Biochemist: The target is a bacterial DUF2442 domain-containing protein, or possibly one domain of it: MVTGTKQRIEKMKVKRYKIQHSIDEYTFPKEAYIHDVTFDEKYMHVELTDERVISIPLMWIPTLYNAPGENRRKFEISQDRRMIIWDPEKSGINDEINVVDYLGPTRADAETGSVVYTPYAAGKQVAEAKTKKKKN

The starting binder is a nanobody, numbered sequentially along its chain: QVQLVESGGGLVQAGGSLRLSCGASGTSISDYAMGWYRQASGKQRELVASISHQGSPYYADSVKGRFTISRDNAKNTVYLQMNSLKPEDTAVYYCKASRWADGEFQRYWGQGTQVTVSS

Here is the predicted structure of the unmutated complex.
């Protein structure tokens, strides 16, 4: 290994730009609730009640990817409007999808209480993750 | 061309009721999610109630139990029954239709109908 380590004085200045808008002028989402769900050949499109739209690749969800399009459309939205549920007797699909799992950050097993800890330069960052739940 | 026309707004005393209608033309609403939004003067527009293309309704907490959304696909119309009205329900009410089709997300808004609730 070359032992010639450069000794250098850190002279970097962080360039700061003037804030254009106060945080109070921004709209942030509160909760994710499903307004409607539709499909095309490659994606499941979930419209949320706060007007966000999430397009999830069907190839990420093998139960849907391998199912006929007619069967994908045979879903129910849960009463709390957080989950998309397929009844295998009606659709041939035995799956359910929690929409929060696709909004990021990376999910982890929320039932075990796992938390992904991610350090940052000035302190700590706690990443919360959730697992997809399948119930029936 | 898709158009949404709201009707049924007006002046009503607190405790009263109104029924809003949103008639659609230029398309069938059967494939659309439908929603009612409201905007009070000087405030941001907010969701009041929504109903999926399959008929699953959702309500904002502020109106739950007092308002009922329904759709009649045969009449190409969505309704908002508003009961036990309060002065804070005063706003312009907008109908929205939305769907994913033809490789894009399509949204349409009506022009709005004024609801005024006097104490």
């Amino acid at each position: 290994m070359v032992t010639g380590t450069k000794q250098r004085i850190e002279k970097m200045k962080v360039k700061r730009y003037k804030i254009q808008h106060s945080i109070d002028e921004y709209t942030f989402p509160k909760e994710a609730y499903i307004h409607d769900v539709t499909f095309d050949e490659k994606y499941m499109h979930v419209e949320l009640t706060d007007e966000r739209v999430i397009s999830i690749p069907l190839m990420w969800i093998p139960t849907l990817y391998n199912a006929p399009g007619e069967n994908r459309r045979k879903f129910e939205i849960s009463q709390d409007r957080r989950m998309i549920i397929w009844d295998p007797e009606k659709s041939g699909i035995n799956d359910e999808i929690n929409v929060v799992d696709y909004l990021g950050p990376t999910r982890a097993d929320a039932e075990t209480g796992s938390v992904v800890y991610t350090p940052y330069a000035a302190g700590k960052q706690v990443a919360e993750a959730k697992t997809k739940k399948k119930k029936n | 061309q898709v158009q949404l026309v709201e009707s049924g707004g007006g002046l009503v005393q607190a405790g009263g009721s109104l029924r809003l209608s949103c008639g659609a033309s230029g398309t069938s609403i059967s494939d659309y999610a439908m929603g009612w939004y409201r905007q009070a003067s000087g405030k941001q527009r907010e969701l009041v109630a929504s109903i999926s293309h399959q008929g699953s309704p959702y309500y904002a907490d502020s109106v739950k139990g007092r308002f009922t959304i329904s759709r009649d696909n045969a009449k190409n119309t969505v309704y908002l029954q508003m009961n036990s009205l309060k002065p804070e329900d005063t706003a312009v009410y907008y109908c929205k239709a939305s769907r994913w089709a033809d490789g894009e997300f399509q949204r349409y808004w009506g022009q709005g109908t004024q609801v005024t609730v006097s104490s």

How does it sit?

Structural biologist: Binder CDR1 and CDR2 meet target strand residues His35 and Asp36, with CDR2 also reaching the target's loop residue Arg81. CDR3 lies across target strand residues His45, Glu47, Glu51 and Val53. Every structure and effect here is predicted, and none is measured. This design is our reference until a mutant outperforms it.

Biochemist: Binder Ser52, in CDR2, rests against target Asp36. Is p.Ser52Lys expected to increase affinity?

Structural biologist: No, a large decrease is expected, and the mutant has no reliable docking position. Lysine complements aspartate in charge, but is probably too long for this spot.

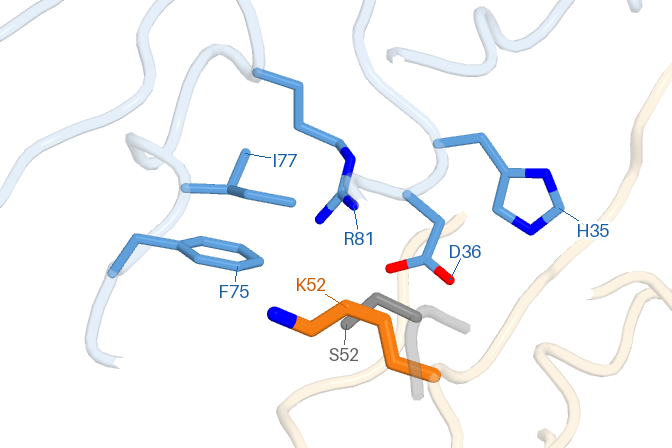
Binder p.Ser52Lys near target His35, Asp36 and Arg81, with the old side chain gray, the new one orange and target residues blue. These views use one predicted model apiece and draw its polar contacts as dashes; the text goes by what most predictions agree on, which may be fewer bonds.

Biochemist: Binder His53 in CDR2 hydrogen-bonds to target Asp36, and Trp100 in CDR3 to target Asp40 and His45. Suppose I claim that p.His53Ser with p.Trp100Phe binds better than the reference.

Structural biologist: I disagree; it is predicted to bind far worse, with no trustworthy placement. Serine is shorter than histidine and phenylalanine lacks tryptophan's ring NH, so either could be responsible.

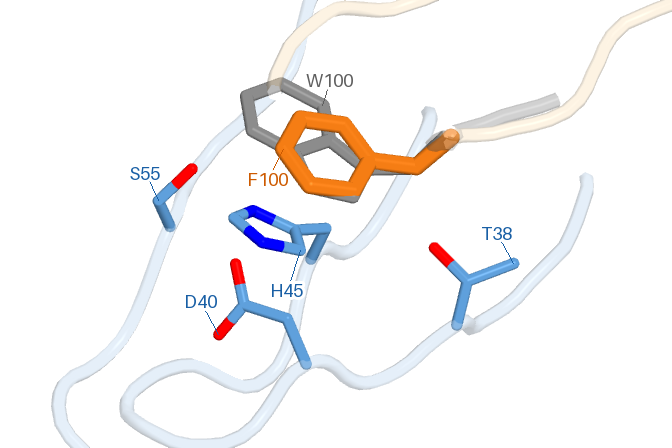
Binder p.Trp100Phe beside target Asp40 and His45.

Biochemist: Besides that His53 contact, CDR2 bonds to target Arg81 through the backbone at Pro57. Does p.His53Phe with p.Pro57Tyr make the association less stable?

Structural biologist: Yes, much less stable in the prediction, and the pose is uncertain. Phenylalanine cannot hydrogen-bond to target Asp36 through its ring, though the bulky tyrosine might also interfere.

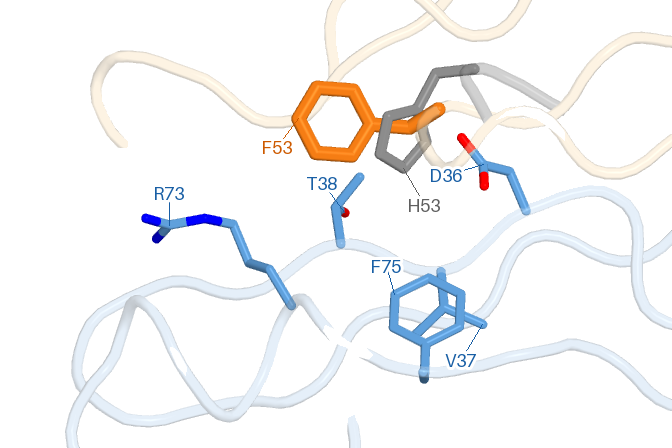
Binder p.His53Phe beside target Asp36, Arg73 and Phe75.

Biochemist: In CDR3, binder Ser98 hydrogen-bonds to target Glu47, and Arg107 to the backbone of target Glu51. Should p.Ser98Gln with p.Arg107Gly raise affinity?

Structural biologist: No, a steep fall is expected, without a dependable pose. Glutamine may crowd the site, while glycine removes a positive charge near acidic residues. Their effects cannot be separated.

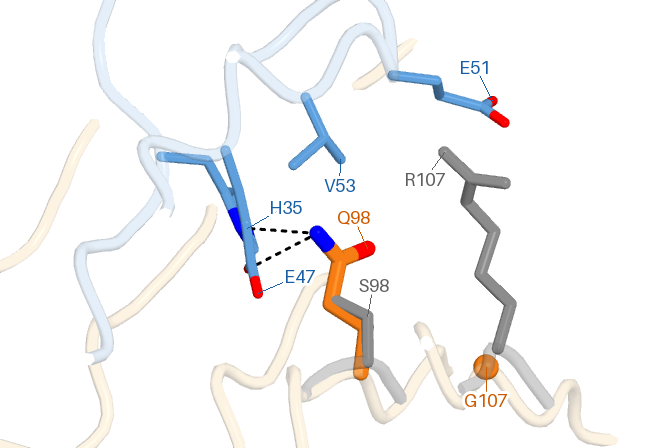
Binder p.Ser98Gln and p.Arg107Gly near target Glu47 and Glu51.

Biochemist: Binder Ala33, in CDR1, nestles against target His35 and Asp36. My claim is that p.Ala33Leu improves binding. Agree?

Structural biologist: No, predicted binding is far worse, and no convincing complex emerges. A methyl group apparently fits where leucine cannot.

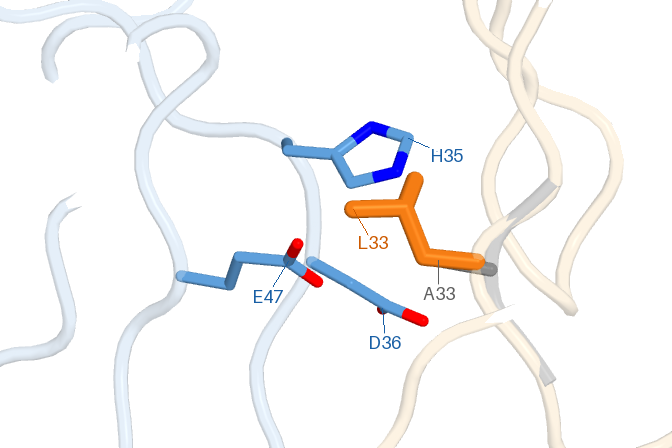
Binder p.Ala33Leu, laid onto the earlier design's pose, beside target His35 and Asp36.

Biochemist: Binder Ser56 in CDR2 hydrogen-bonds to target Arg81, and Phe105 in CDR3 leans on target Glu47 and Val53. Does p.Ser56Leu with p.Phe105Ala destabilize the complex?

Structural biologist: Yes, greatly, according to the prediction, which leaves the arrangement unresolved. Losing the hydroxyl or shrinking the hydrophobic contact could each explain it.

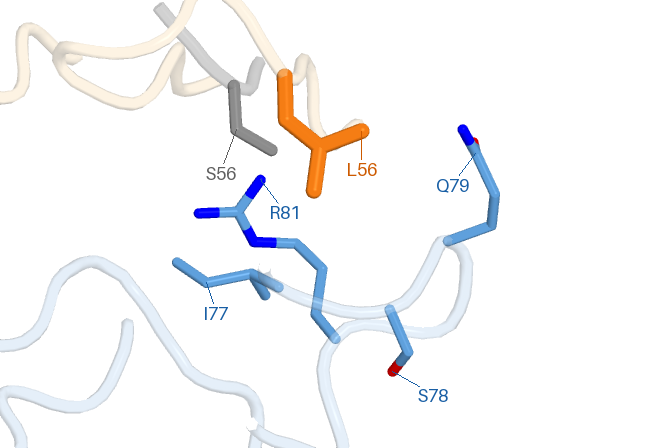
Binder p.Ser56Leu near target Ile77, Gln79 and Arg81.

Biochemist: Binder Lys96, in CDR3, forms salt bridges with target Glu47 and Glu51, close to Ser98's bond with Glu47. Is p.Lys96Arg with p.Ser98Leu expected to increase affinity?

Structural biologist: No, a large decrease is expected, with no credible pose. Arginine keeps the charge but changes shape, and leucine puts a greasy group beside a carboxylate. Either may matter.

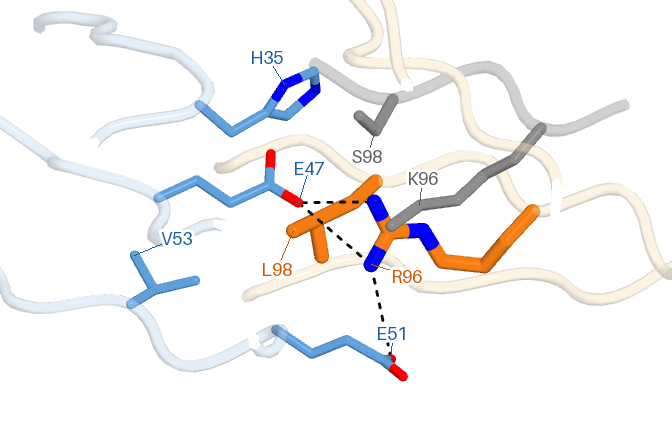
Binder p.Lys96Arg and p.Ser98Leu near target Glu47 and Glu51.

Biochemist: Take binder Ala33, against target His35 and Asp36, and Phe105, against target Glu47 and Val53. Would you agree that p.Ala33Leu with p.Phe105Leu beats the reference?

Structural biologist: No, it is computed to bind far worse and cannot be placed reliably. Since p.Ala33Leu does that alone, we learn little about leucine at 105.

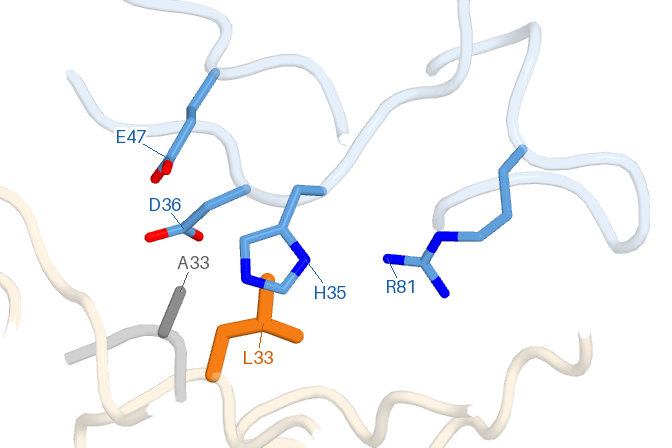
Binder p.Ala33Leu near target His35, Asp36 and Glu47.

Biochemist: Does p.Lys96Glu, replacing the binder's partner for target Glu47 and Glu51, make the association less stable?

Structural biologist: Yes, far less stable in the model, with the binding mode undetermined. Repulsion between carboxylates probably replaces the salt bridges.

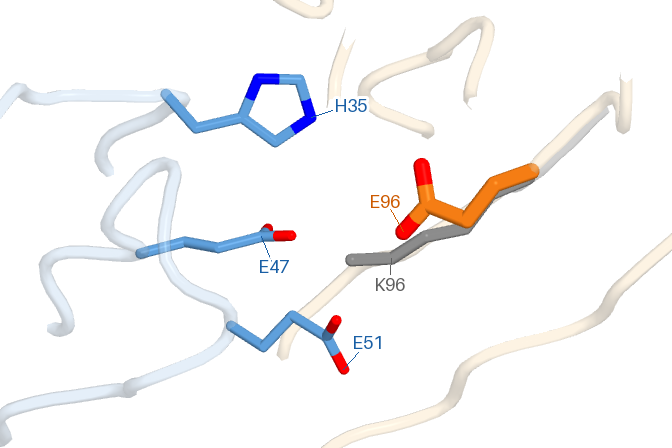
Binder p.Lys96Glu near target Glu47 and Glu51.

Biochemist: Binder Trp100 lies against target His45 and hydrogen-bonds to it and Asp40. Should p.Trp100Ser increase affinity?

Structural biologist: No, a large drop is expected, and the docking is unreliable. Serine can hydrogen-bond, but presumably lacks the indole's reach and broad face.

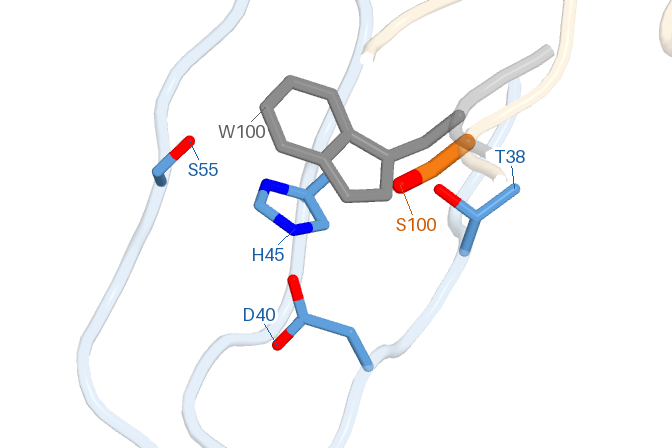
Binder p.Trp100Ser near target Asp40 and His45.

Biochemist: In CDR2, binder Ile51 only grazes target His35, while Pro57 has its backbone bond to target Arg81. I claim p.Ile51Phe with p.Pro57Ala is the better binder.

Structural biologist: I agree; it is predicted to bind better, and becomes the reference. Phe51 still only brushes target His35, and Ala57 makes little contact with target Arg81. Binder Arg107 gains a salt bridge to target Glu51, while binder Ser50 and Tyr58 stop packing against target His35 and Tyr33, respectively. The loop may settle differently, but these contacts don't clearly explain the gain or single out either mutation.

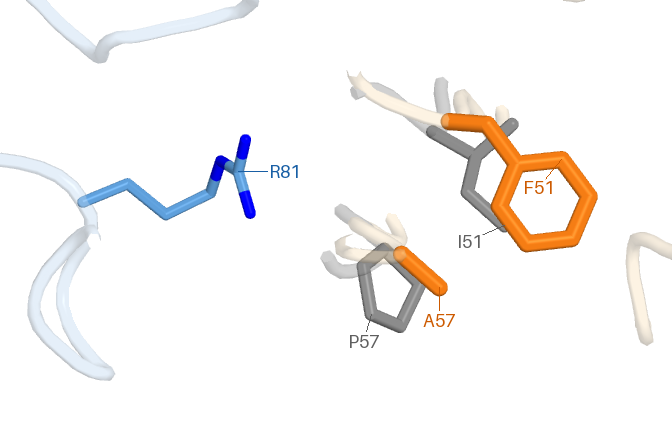
Binder p.Pro57Ala and p.Ile51Phe with target Arg81.

Biochemist: In this reference, binder Phe105 still presses on target Glu47 and Val53. Does p.Phe105Ser weaken the association?

Structural biologist: Yes, it is predicted to be less stable, with no well-defined pose. A small polar group probably covers the target's valine poorly.

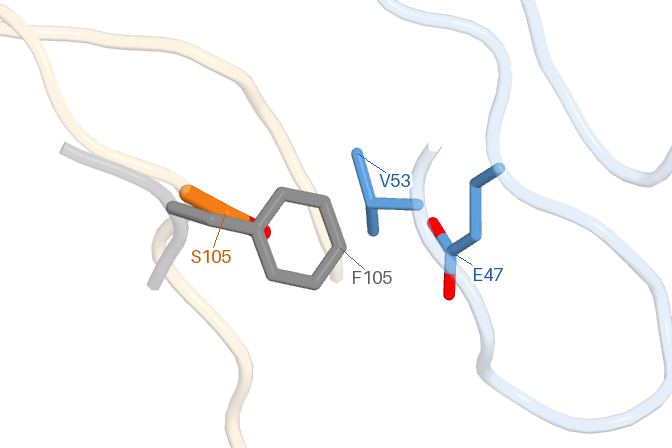
Binder p.Phe105Ser beside target Glu47 and Val53.

Biochemist: At that same contact with target Glu47 and Val53, is p.Phe105Ile expected to increase affinity?

Structural biologist: Yes, a large increase is expected, making this the reference. Ile105 packs against target Val53 and no longer against Glu47. Binder Trp100 now reaches Val53 too, and binder Ser50 gains hydrogen bonds to target Arg81, though the Arg107 salt bridge to target Glu51 goes. A compact hydrophobic group plausibly suits the valine without crowding the glutamate. Leucine's earlier showing is obscured by its partner mutation.

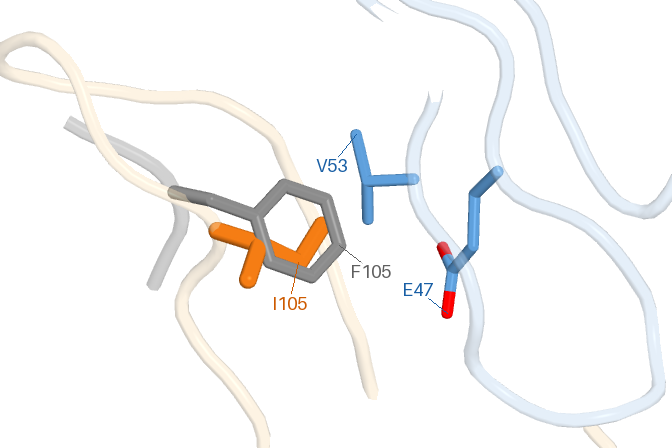
Binder p.Phe105Ile beside target Glu47 and Val53.

Biochemist: Binder Phe51 now skims target His35 and Arg81, and Ala57 skims Arg81. Suppose I claim p.Phe51Leu with p.Ala57Lys binds better.

Structural biologist: I agree; predicted binding improves, and this becomes the reference. Leu51 hardly meets target His35, Lys57 hardly meets target Arg81, and binder Ser50 loses its backbone bond to Arg81. The contacts leave the gain unexplained, and neither mutation can take the credit alone.

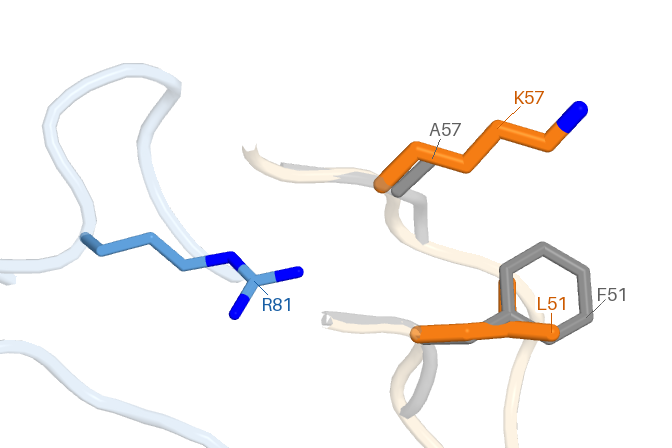
Binder p.Phe51Leu and p.Ala57Lys with target Arg81.

Biochemist: Binder Ala33 still sits against target His35 and Asp36. Trp100 hydrogen-bonds to target His45 and covers it and Val53. Does p.Ala33Ser with p.Trp100Arg make the association less stable?

Structural biologist: Yes, far less stable by prediction, with no secure placement. Arginine may replace the indole's packing poorly, consistent with the other substitutions there, but Ser33 could contribute.

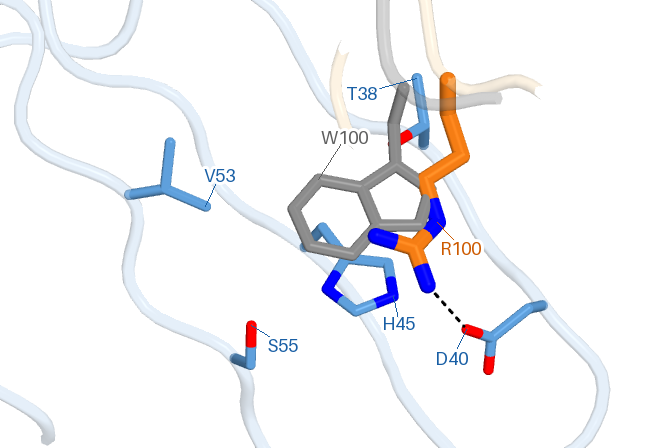
Binder p.Trp100Arg near target Asp40, His45 and Val53.

Biochemist: Which design is best overall?

Structural biologist: The one carrying p.Ile51Leu, p.Pro57Lys and p.Phe105Ile relative to the start: QVQLVESGGGLVQAGGSLRLSCGASGTSISDYAMGWYRQASGKQRELVASLSHQGSKYYADSVKGRFTISRDNAKNTVYLQMNSLKPEDTAVYYCKASRWADGEIQRYWGQGTQVTVSS

It is predicted to bind far better than the starting design, with a confidently modelled interface. That includes binder framework contacts from Arg45 and Trp109 to target Glu51, Tyr37 and Leu47 to target Thr49, and Gln44 to target Thr27.

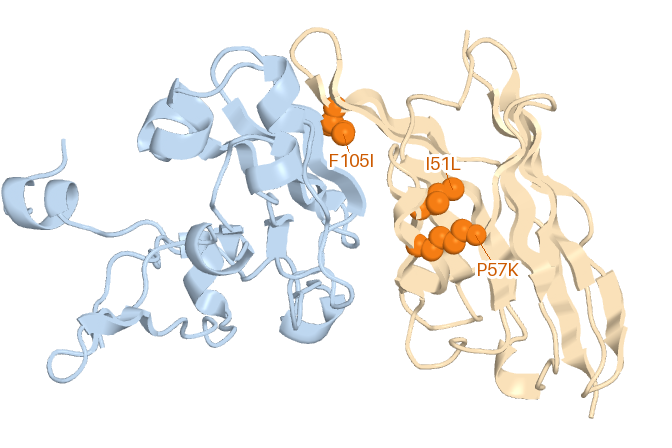
The whole final complex, with the target pale blue, the binder pale orange and side chains that differ from the start as orange spheres.

Biochemist: So what does this target want from a binder?

Structural biologist: The predictions favor small binder residues, Ala33 and Ser52, against target His35 and Asp36, and a positive Lys96 facing target Glu47. They favor Trp100 over target His45, with the aliphatic Ile105 on target Val53. Binder His53, Ser56, Ser98 and Arg107 supply polar contacts to target Asp36, Arg81, Glu47 and Glu51 and look worth keeping, although each changes only in paired mutations. Binder positions 51 and 57 tolerate some variety. The predictions argue against bulk at 33 or 52, negative charge at 96, and serine at 100 or 105.